Mutational analysis of a minibinder against the chaperone modulator CbpM

The target was the chaperone modulator CbpM from Micromonosporaceae, or possibly one domain of it: MPYTLVRSAKTARLSLDAFAADADVHPELLRRLVNLGLIDPYVDSAGQFWFSPTQLSTLARARRLHDGLGLNYAAVGIVLDLLARIDELEAAVRSGRRPARRSPPWT

The starting design was an 85-residue minibinder: SALDELYDLLSRLPYLPDEDQSLLAKAVEVTTNPKIKRAFRARLEAFRNNGEINVSRDEDGAVVLRVKIGGEIVEVLRFSAGDAN

Predicted structure:
Amino acid sequence: MPYTLVRSAKTARLSLDAFAADADVHPELLRRLVNLGLIDPYVDSAGQFWFSPTQLSTLARARRLHDGLGLNYAAVGIVLDLLARIDELEAAVRSGRRPARRSPPWT
Amino acid sequence: SALDELYDLLSRLPYLPDEDQSLLAKAVEVTTNPKIKRAFRARLEAFRNNGEINVSRDEDGAVVLRVKIGGEIVEVLRFSAGDAN
């Protein structure tokens, strides 16, 4: 293979300020979202936060729920946890580690 | 859209197993929007009373949640585009 797009070491690491700028949010809001557990950055040995670009989609979803449904950010965090839990269960059902739950019987 | 996110969340809640009731109880506790809080409370009540929920969209795109407990079906929530902030 004479030419390869190597992506194996591409843990892109955005500083708090760079990530906030990319997401168009104030850094103080981003710090609050980290404290609420909505965004889980890598924390280095100096205590600085580093974000992945893929977390921008998580933030965008959180903002849609907050702005669109009038959910406070603490509630948004719990909603995202619920959705992640359901995703885990669906994956476990597909792999056979867990039996499928029955659909509700009525409409 | 926000309505699509709400529909996705609520329509998947029936499949949340009983062991995850505490996470749903946290959602009830921390949610300040009264309609959304009522939706979470209704799902939690269904867990506790062997009830069921059904979630649908009406012809205007509103998200509609109904609860069945003891054979009685009650519409708990109708969240329209006008309810979105």

The site was a largely helical stretch of the target, with a hydrophobic strip formed by L69, L71, A75, I78, V79, L82, L83 and I86. Target R61 and R64 lay at one end, and R85, D87, E90 and a tail rich in arginine and proline at the other. The binder covered the strip mainly with its first two helices, the following loop and part of helix 3. All structures and effects reported here came from a structural model, and remain plausible predictions that no experiment has checked.

In trial 1, Y15E/I53V was predicted to improve binding over the starting design. Binder Y15, in helix 1, had rested against target R102, S103 and P104, whereas the glutamate lay beside the like-charged target E90. In strand 1, valine lost the isoleucine's marginal contact with target W106. Binder D8 and E19 lost salt bridges, while L9 and L13 gained contact with target L82. That hydrophobic packing may have compensated, but the contacts gave no clear explanation. The variant became the running best.

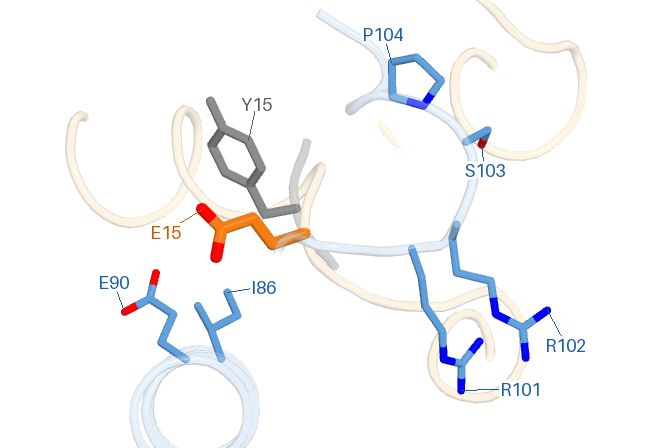
Y15E with target I86, E90 and R101 to P104; the old side chain is gray, the new one orange and target residues blue. These views use one predicted model apiece and draw its polar contacts as dashes; the text counts only contacts that most of the models share.

Trial 2 introduced L9V/R12W/K26F, which was predicted to impair binding severely. Binder L9 had nestled among target V79, L82 and L83, R12 had formed salt bridges with target D87 and E90, and K26 had lain against target I78. The variant could not be placed reliably. Valine has less reach than leucine and tryptophan cannot form a salt bridge, so either helix 1 mutation could have contributed.

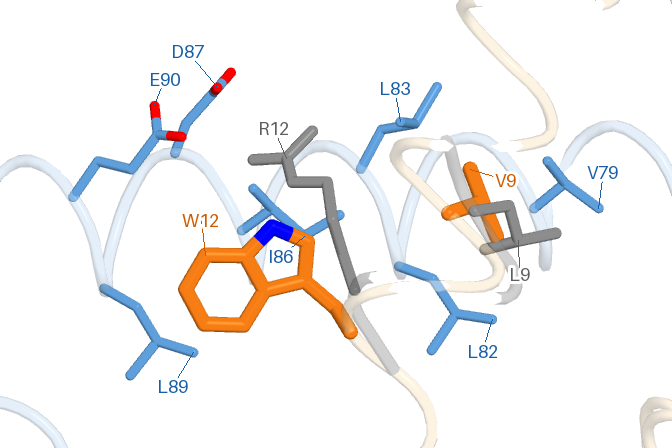
R12W and L9V with target V79, L82, L83, I86, D87 and E90.

A2F/L9V, in trial 3, was also predicted to impair binding greatly, and no dependable complex emerged. Binder A2 had sat close to target G68 and L69, where a phenyl ring may not fit. The recurrence of L9V suggested that the hydrophobic strip needed the full length of leucine, although this mutation was not tested alone.

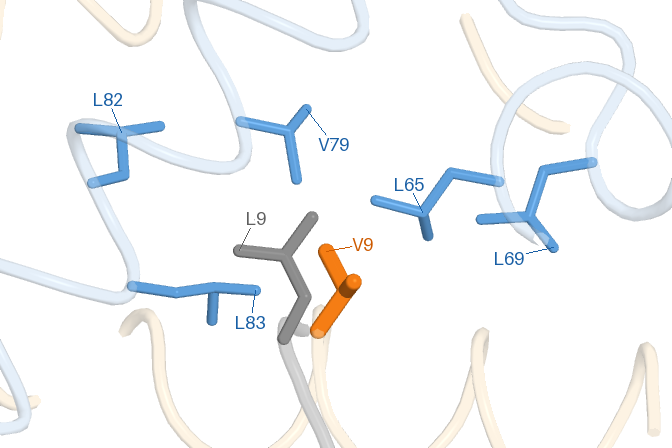
L9V with target L65, L69, V79, L82 and L83.

In trial 4, D18L/L23F/T31Y brought a large predicted impairment of binding. Binder D18 had lacked a stable partner, but L23, in helix 2, had met target I78, D81 and L82, and loop residue T31 had met target A75. Aromatic rings may have crowded these positions, though the variant's placement was too uncertain to tell.

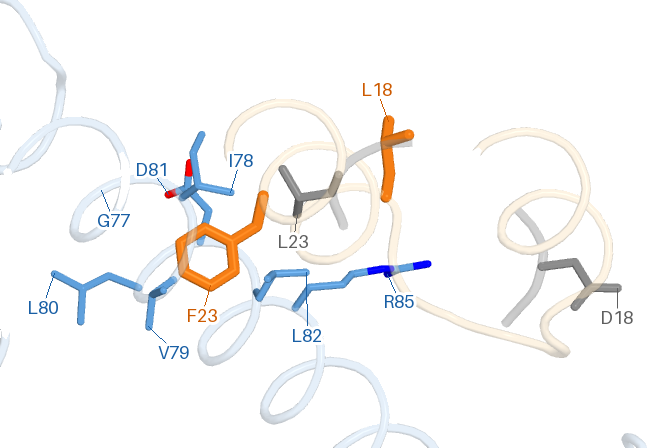
L23F and D18L laid onto the earlier pose, with target I78, D81, L82 and R85.

Trial 5 tested L24F/V30F, and binding was predicted to be strongly impaired. In helix 2, L24 had only grazed target L82, while V30 had covered target A74 and A75 and hydrogen-bonded through its backbone to target N72. No trustworthy arrangement was found. A surface of alanines lets a helix approach closely, and phenylalanine may have prevented that approach.

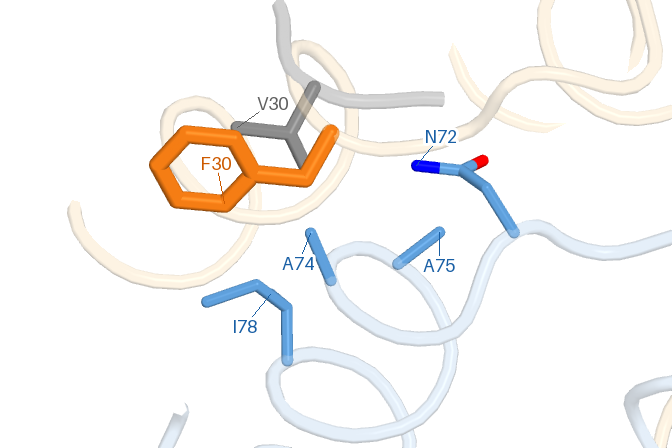
V30F laid onto the earlier pose, with target N72, A74, A75 and I78.

L9F/D20N/T31P, in trial 6, was predicted to impair binding sharply, leaving the binder's position unresolved. Phenylalanine put a rigid ring where L9 had fitted against target V79, L82 and L83. Asparagine removed the charge that had paired D20 with target R85, and proline restricted the loop beside target A75. Their effects could not be separated.

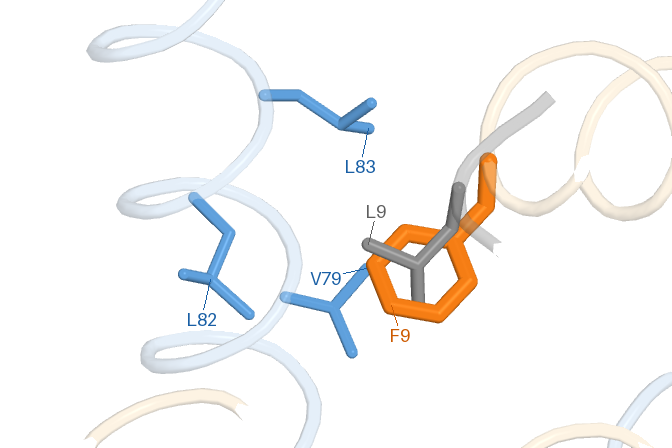
L9F with target V79, L82 and L83.

For L13T/V53W, in trial 7, the prediction was again greatly impaired binding, without a well-defined complex. Binder L13 had contacted target L82, and threonine is shorter, more polar and less suited to a helix. V53 had made no lasting target contact, so any harm from tryptophan may have arisen within the binder's own fold.

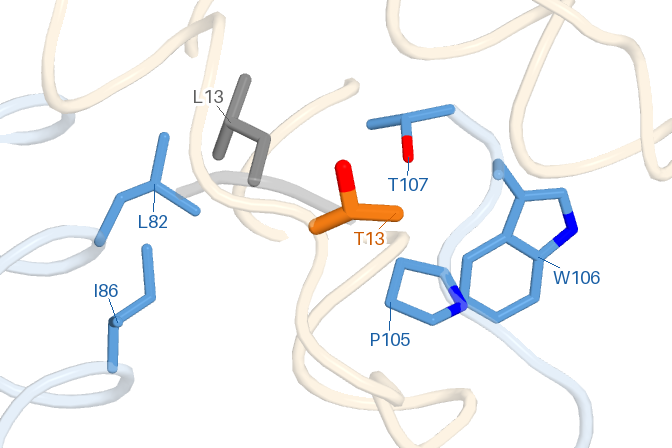
L13T laid onto the earlier pose, with target L82, I86 and P105 to T107.

In trial 8, E15Y/D20T/S22D was predicted to improve binding. The restored tyrosine lay against target R101, ending the pairing of like charges with target E90. In helix 2, T20 gave up the salt bridge to target R85 and only brushed that residue and L82, while position 22 remained without a partner. Binder V30, N54 and F79 gained contacts with target I78, W106 and L69, respectively, and L13 lost target L82. Relief of repulsion may have helped, but the opposite mutation had accompanied the gain in trial 1, so position 15 could not simply be credited. All three mutations entered the running best.

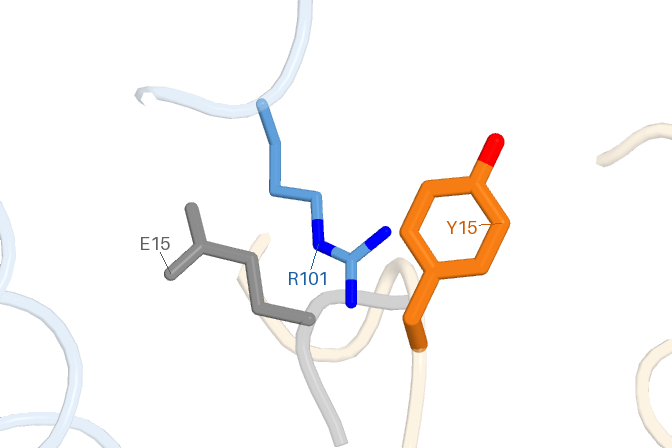
E15Y with target R101, the old binder laid onto the new pose.

Trial 9, F40L/A84W, was predicted to impair binding heavily and yielded no reliable placement. Binder F40 had reached from helix 3 to target V79, and A84, near the C-terminus, had lain against target G68 and L69. Leucine may have been too small for the first role, or tryptophan too large for the second.

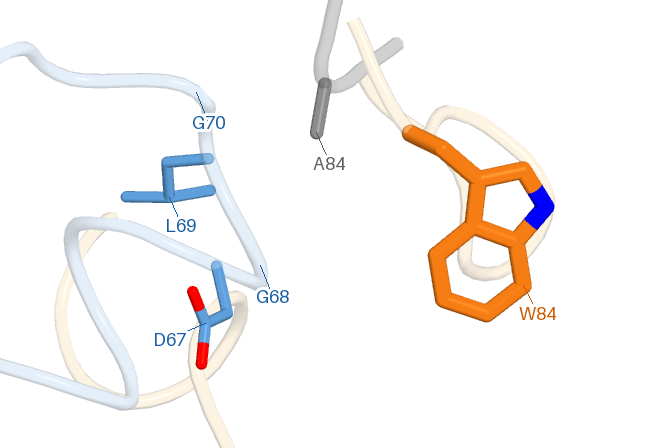
A84W with target D67, G68, L69 and G70.

With L16Y/V76A, in trial 10, binding was predicted to improve. Loop residue L16 had held no persistent contact in the running best, whereas the tyrosine spread across target I86, L89 and E90. Binder E19 and T20 also gained packing against target L89 and L82, respectively, although the salt bridge from E5 to target R64 and the recent N54 and F79 contacts disappeared. Position 76, in strand 3, had no steady partner before or after. The ring's wider coverage of the target helix was therefore the likelier cause, though it was not isolated. Both mutations were carried forward.

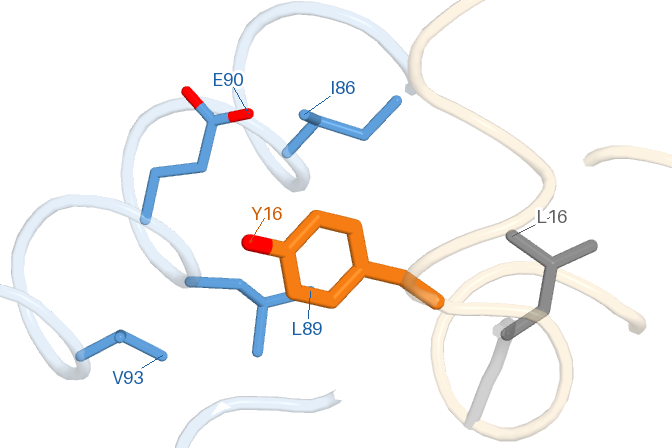
L16Y with target I86, L89, E90 and V93, the old binder laid onto the new pose.

P14K/N33P/S56R, in trial 11, was predicted to impair binding. Loop residue N33 had hydrogen-bonded to the backbone of target L69; proline, which cannot donate such a bond, leaned on target G70 and L71 instead. In helix 1, K14 lost the proline's faint contact with target P104 and W106, and position 56 engaged the target in neither form. The missing hydrogen bond was a plausible cause.

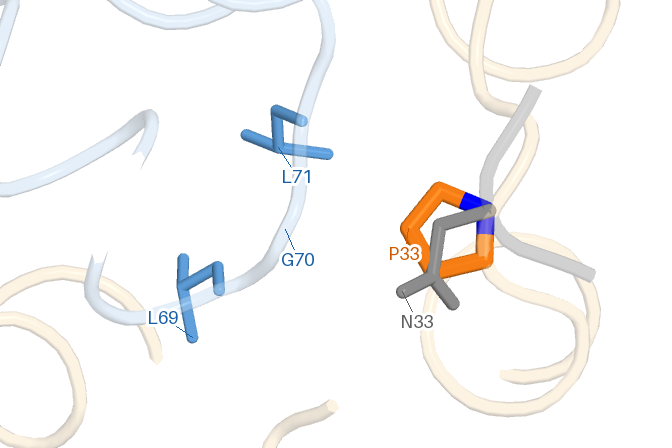
N33P with target L69, G70 and L71.

Trial 12, P14K/K35R, left predicted binding essentially unchanged. K14 again gave up the light touch on the target's tail, position 35 in helix 3 had no stable partner either way, and binder A84 gained contact with target G68. P14K thus appeared tolerable, but the running best was retained.

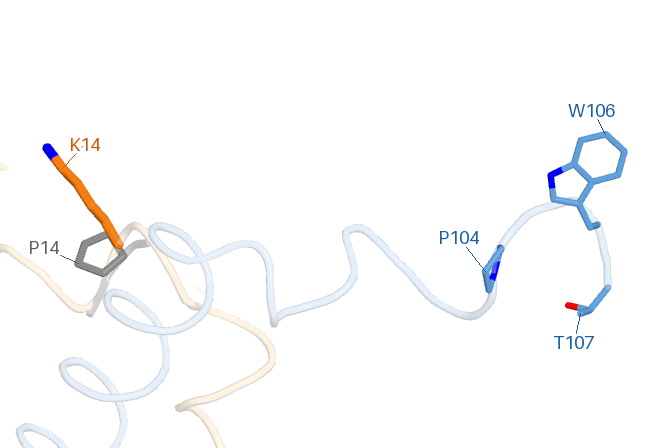
P14K with target P104, W106 and T107.

In trial 13, P14K/A84P was predicted to impair binding severely. Neither new residue held a target contact, so the packing of A84 against target L69 was lost. Binder A2, E19 and T31 also parted from target L65, R98 and A75, respectively, although E5 regained target R64 and I36 reached target L69. Given trial 12, suspicion fell on A84P, which may have constrained the binder's terminus unfavorably.

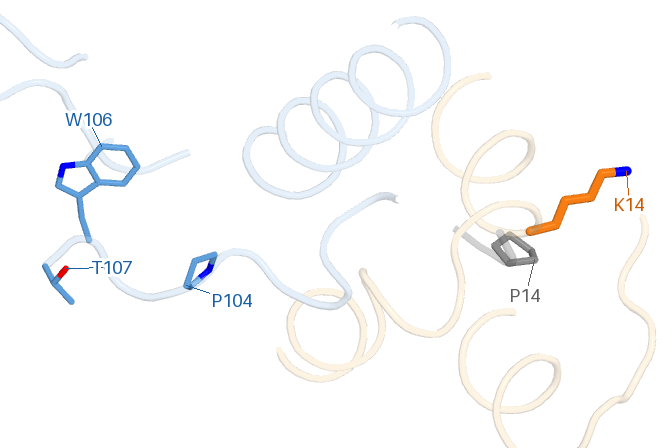
P14K beside target residues P104, W106 and T107.

Impaired binding was the prediction for Y15M/Y16M in trial 14. Binder Y15 had by then settled against target R102 and P104, and Y16 against target I86, L89 and E90. Neither methionine kept these contacts; binder E19 also lost target L89 and R98, and A2 lost target L65. Flexible hydrophobic chains apparently could not replace the broad ring at one or both positions.

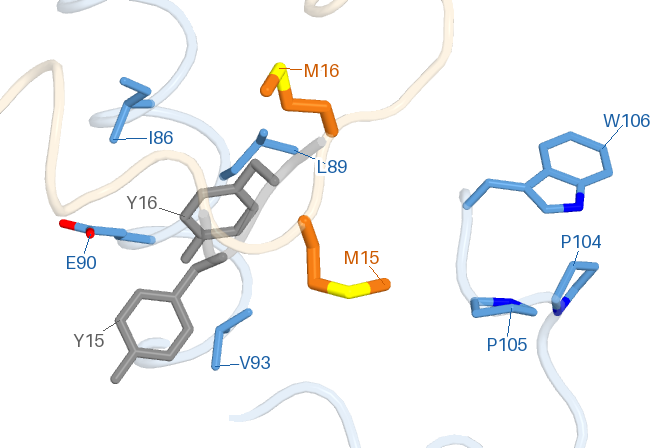
Y16M and Y15M with target I86, L89, E90, V93 and P104 to W106.

Trial 15 combined A2S/F40L and was predicted to impair binding greatly. S2 kept target G68 and L69 but lost L65, and L40 no longer reached target V79. The binder shifted, separating its E19, L23 and T31 from target R98, D81 and A75, respectively. Together with trial 9, this suggested that F40 helped to seat the binder, although F40L was accompanied by another mutation both times.

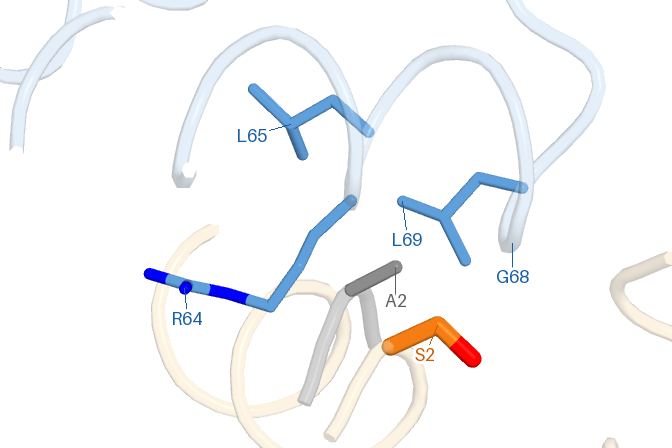
A2S with target R64, L65, G68 and L69.

L23Y/A27Y, in trial 16, produced a large predicted impairment of binding. Y23 kept target D81 and L82 but exchanged I78 and R85 for P104 and W106. Y27 touched target L71, A75, I78 and V79, where alanine had met only I78. Meanwhile, binder A2, E19 and V30 lost their respective links to target L65, R98 and A74. Despite the new contacts, the bulky rings probably kept helix 2 from fitting closely.

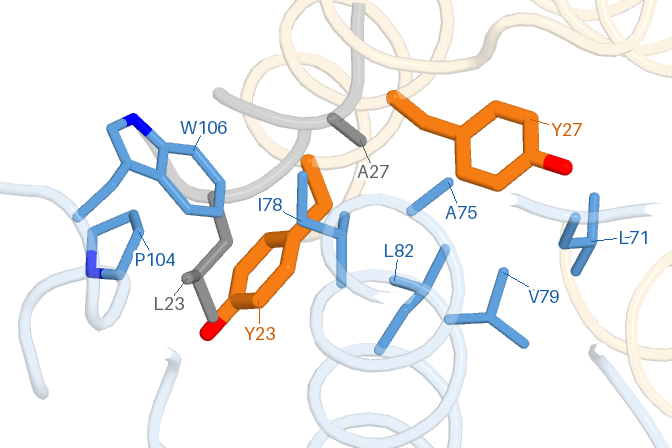
L23Y and A27Y with target L71, A75, I78, V79, L82, P104 and W106.

In trial 17, P14K/N33P/N50G was predicted to impair binding. P33 again traded the hydrogen bond to target L69 for contact with G70 and L71, and binder I36 gained target L69. Neither K14 nor loop residue G50 engaged the target. The resemblance to trial 11, set against the neutral trial 12, strengthened the inference that N33 mattered.

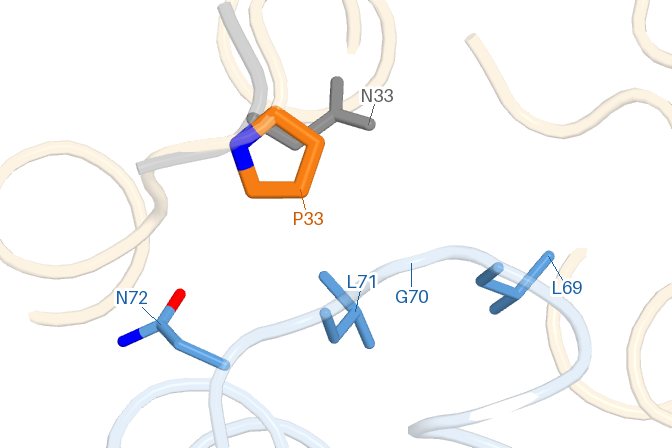
N33P with target L69, G70, L71 and N72.

Trial 18, L9E/E19S, was predicted to impair binding drastically, and no credible bound arrangement remained. Glutamate placed a charge at a position that had faced target V79, L82 and L83, where burial would be costly. Serine, in helix 2, could not reproduce the salt bridge from E19 to target R98, and offered less surface to target L89.

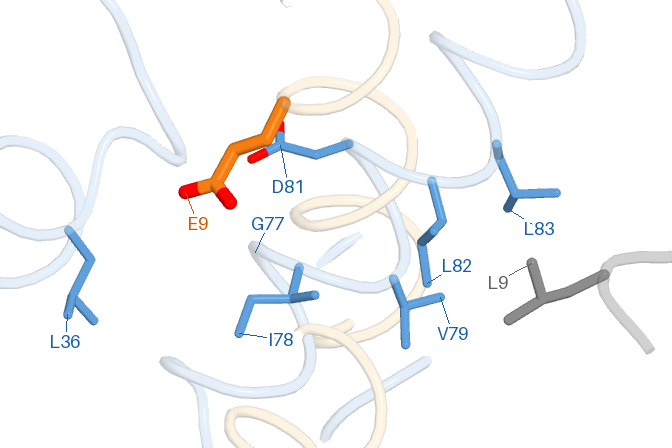
L9E laid onto the earlier pose, with target I78, V79, D81, L82 and L83.

With L6F/E19Q/F40Y, in trial 19, binding was predicted to be strongly impaired. F6 still met target L69 from helix 1. Q19 kept the backbone hydrogen bond to target R85 and the contact with L89, but lost the salt bridge to R98. Y40 only skimmed target V79, while binder E5 regained its salt bridge with target R64. The lost charge, or a hydroxyl in a nonpolar setting, could have been responsible.

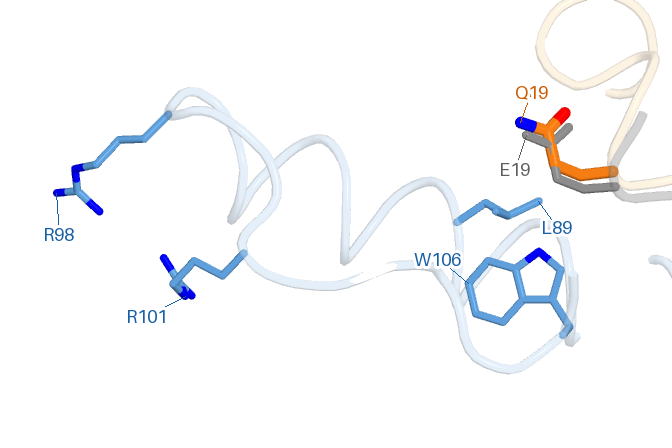
E19Q with target L89, R98, R101 and W106.

The best design overall was that of trial 10. It carried L16Y/D20T/S22D/I53V/V76A, had a confidently modelled interface and was predicted to bind far better than the starting design: SALDELYDLLSRLPYYPDETQDLLAKAVEVTTNPKIKRAFRARLEAFRNNGEVNVSRDEDGAVVLRVKIGGEIVEALRFSAGDAN

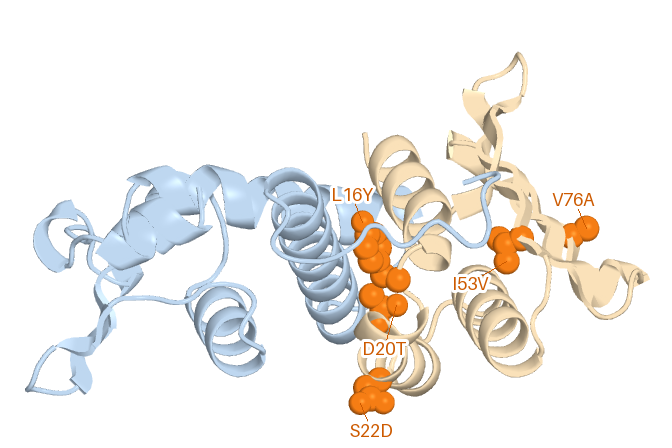
The final complex, with the target pale blue, the binder pale orange and side chains that differ from the start as orange spheres.

Taken together, and allowing that mutations were always tested in groups, the predictions favored closely sized side chains along the target's hydrophobic strip. These were leucine at binder position 9 against target V79, L82 and L83, leucine at 23 and alanine at 27 against target I78, and phenylalanine at 40 against target V79. Compact residues were favored at binder positions 30 and 31, over target A75, as was alanine at 2 and 84, beside target L69.

Around this core, the predictions favored tyrosine at binder position 16, across target I86, L89 and E90, and a hydrogen-bond donor at 33 for the backbone of target L69. They also supported keeping binder R12 opposite target D87 and E90, and E19 opposite target R98, whereas the salt bridge at position 20 was dispensable. They argued against shortening, enlarging or charging residue 9, replacing F40, putting proline at 33 or 84, and adding aromatic bulk to the contact face of helix 2.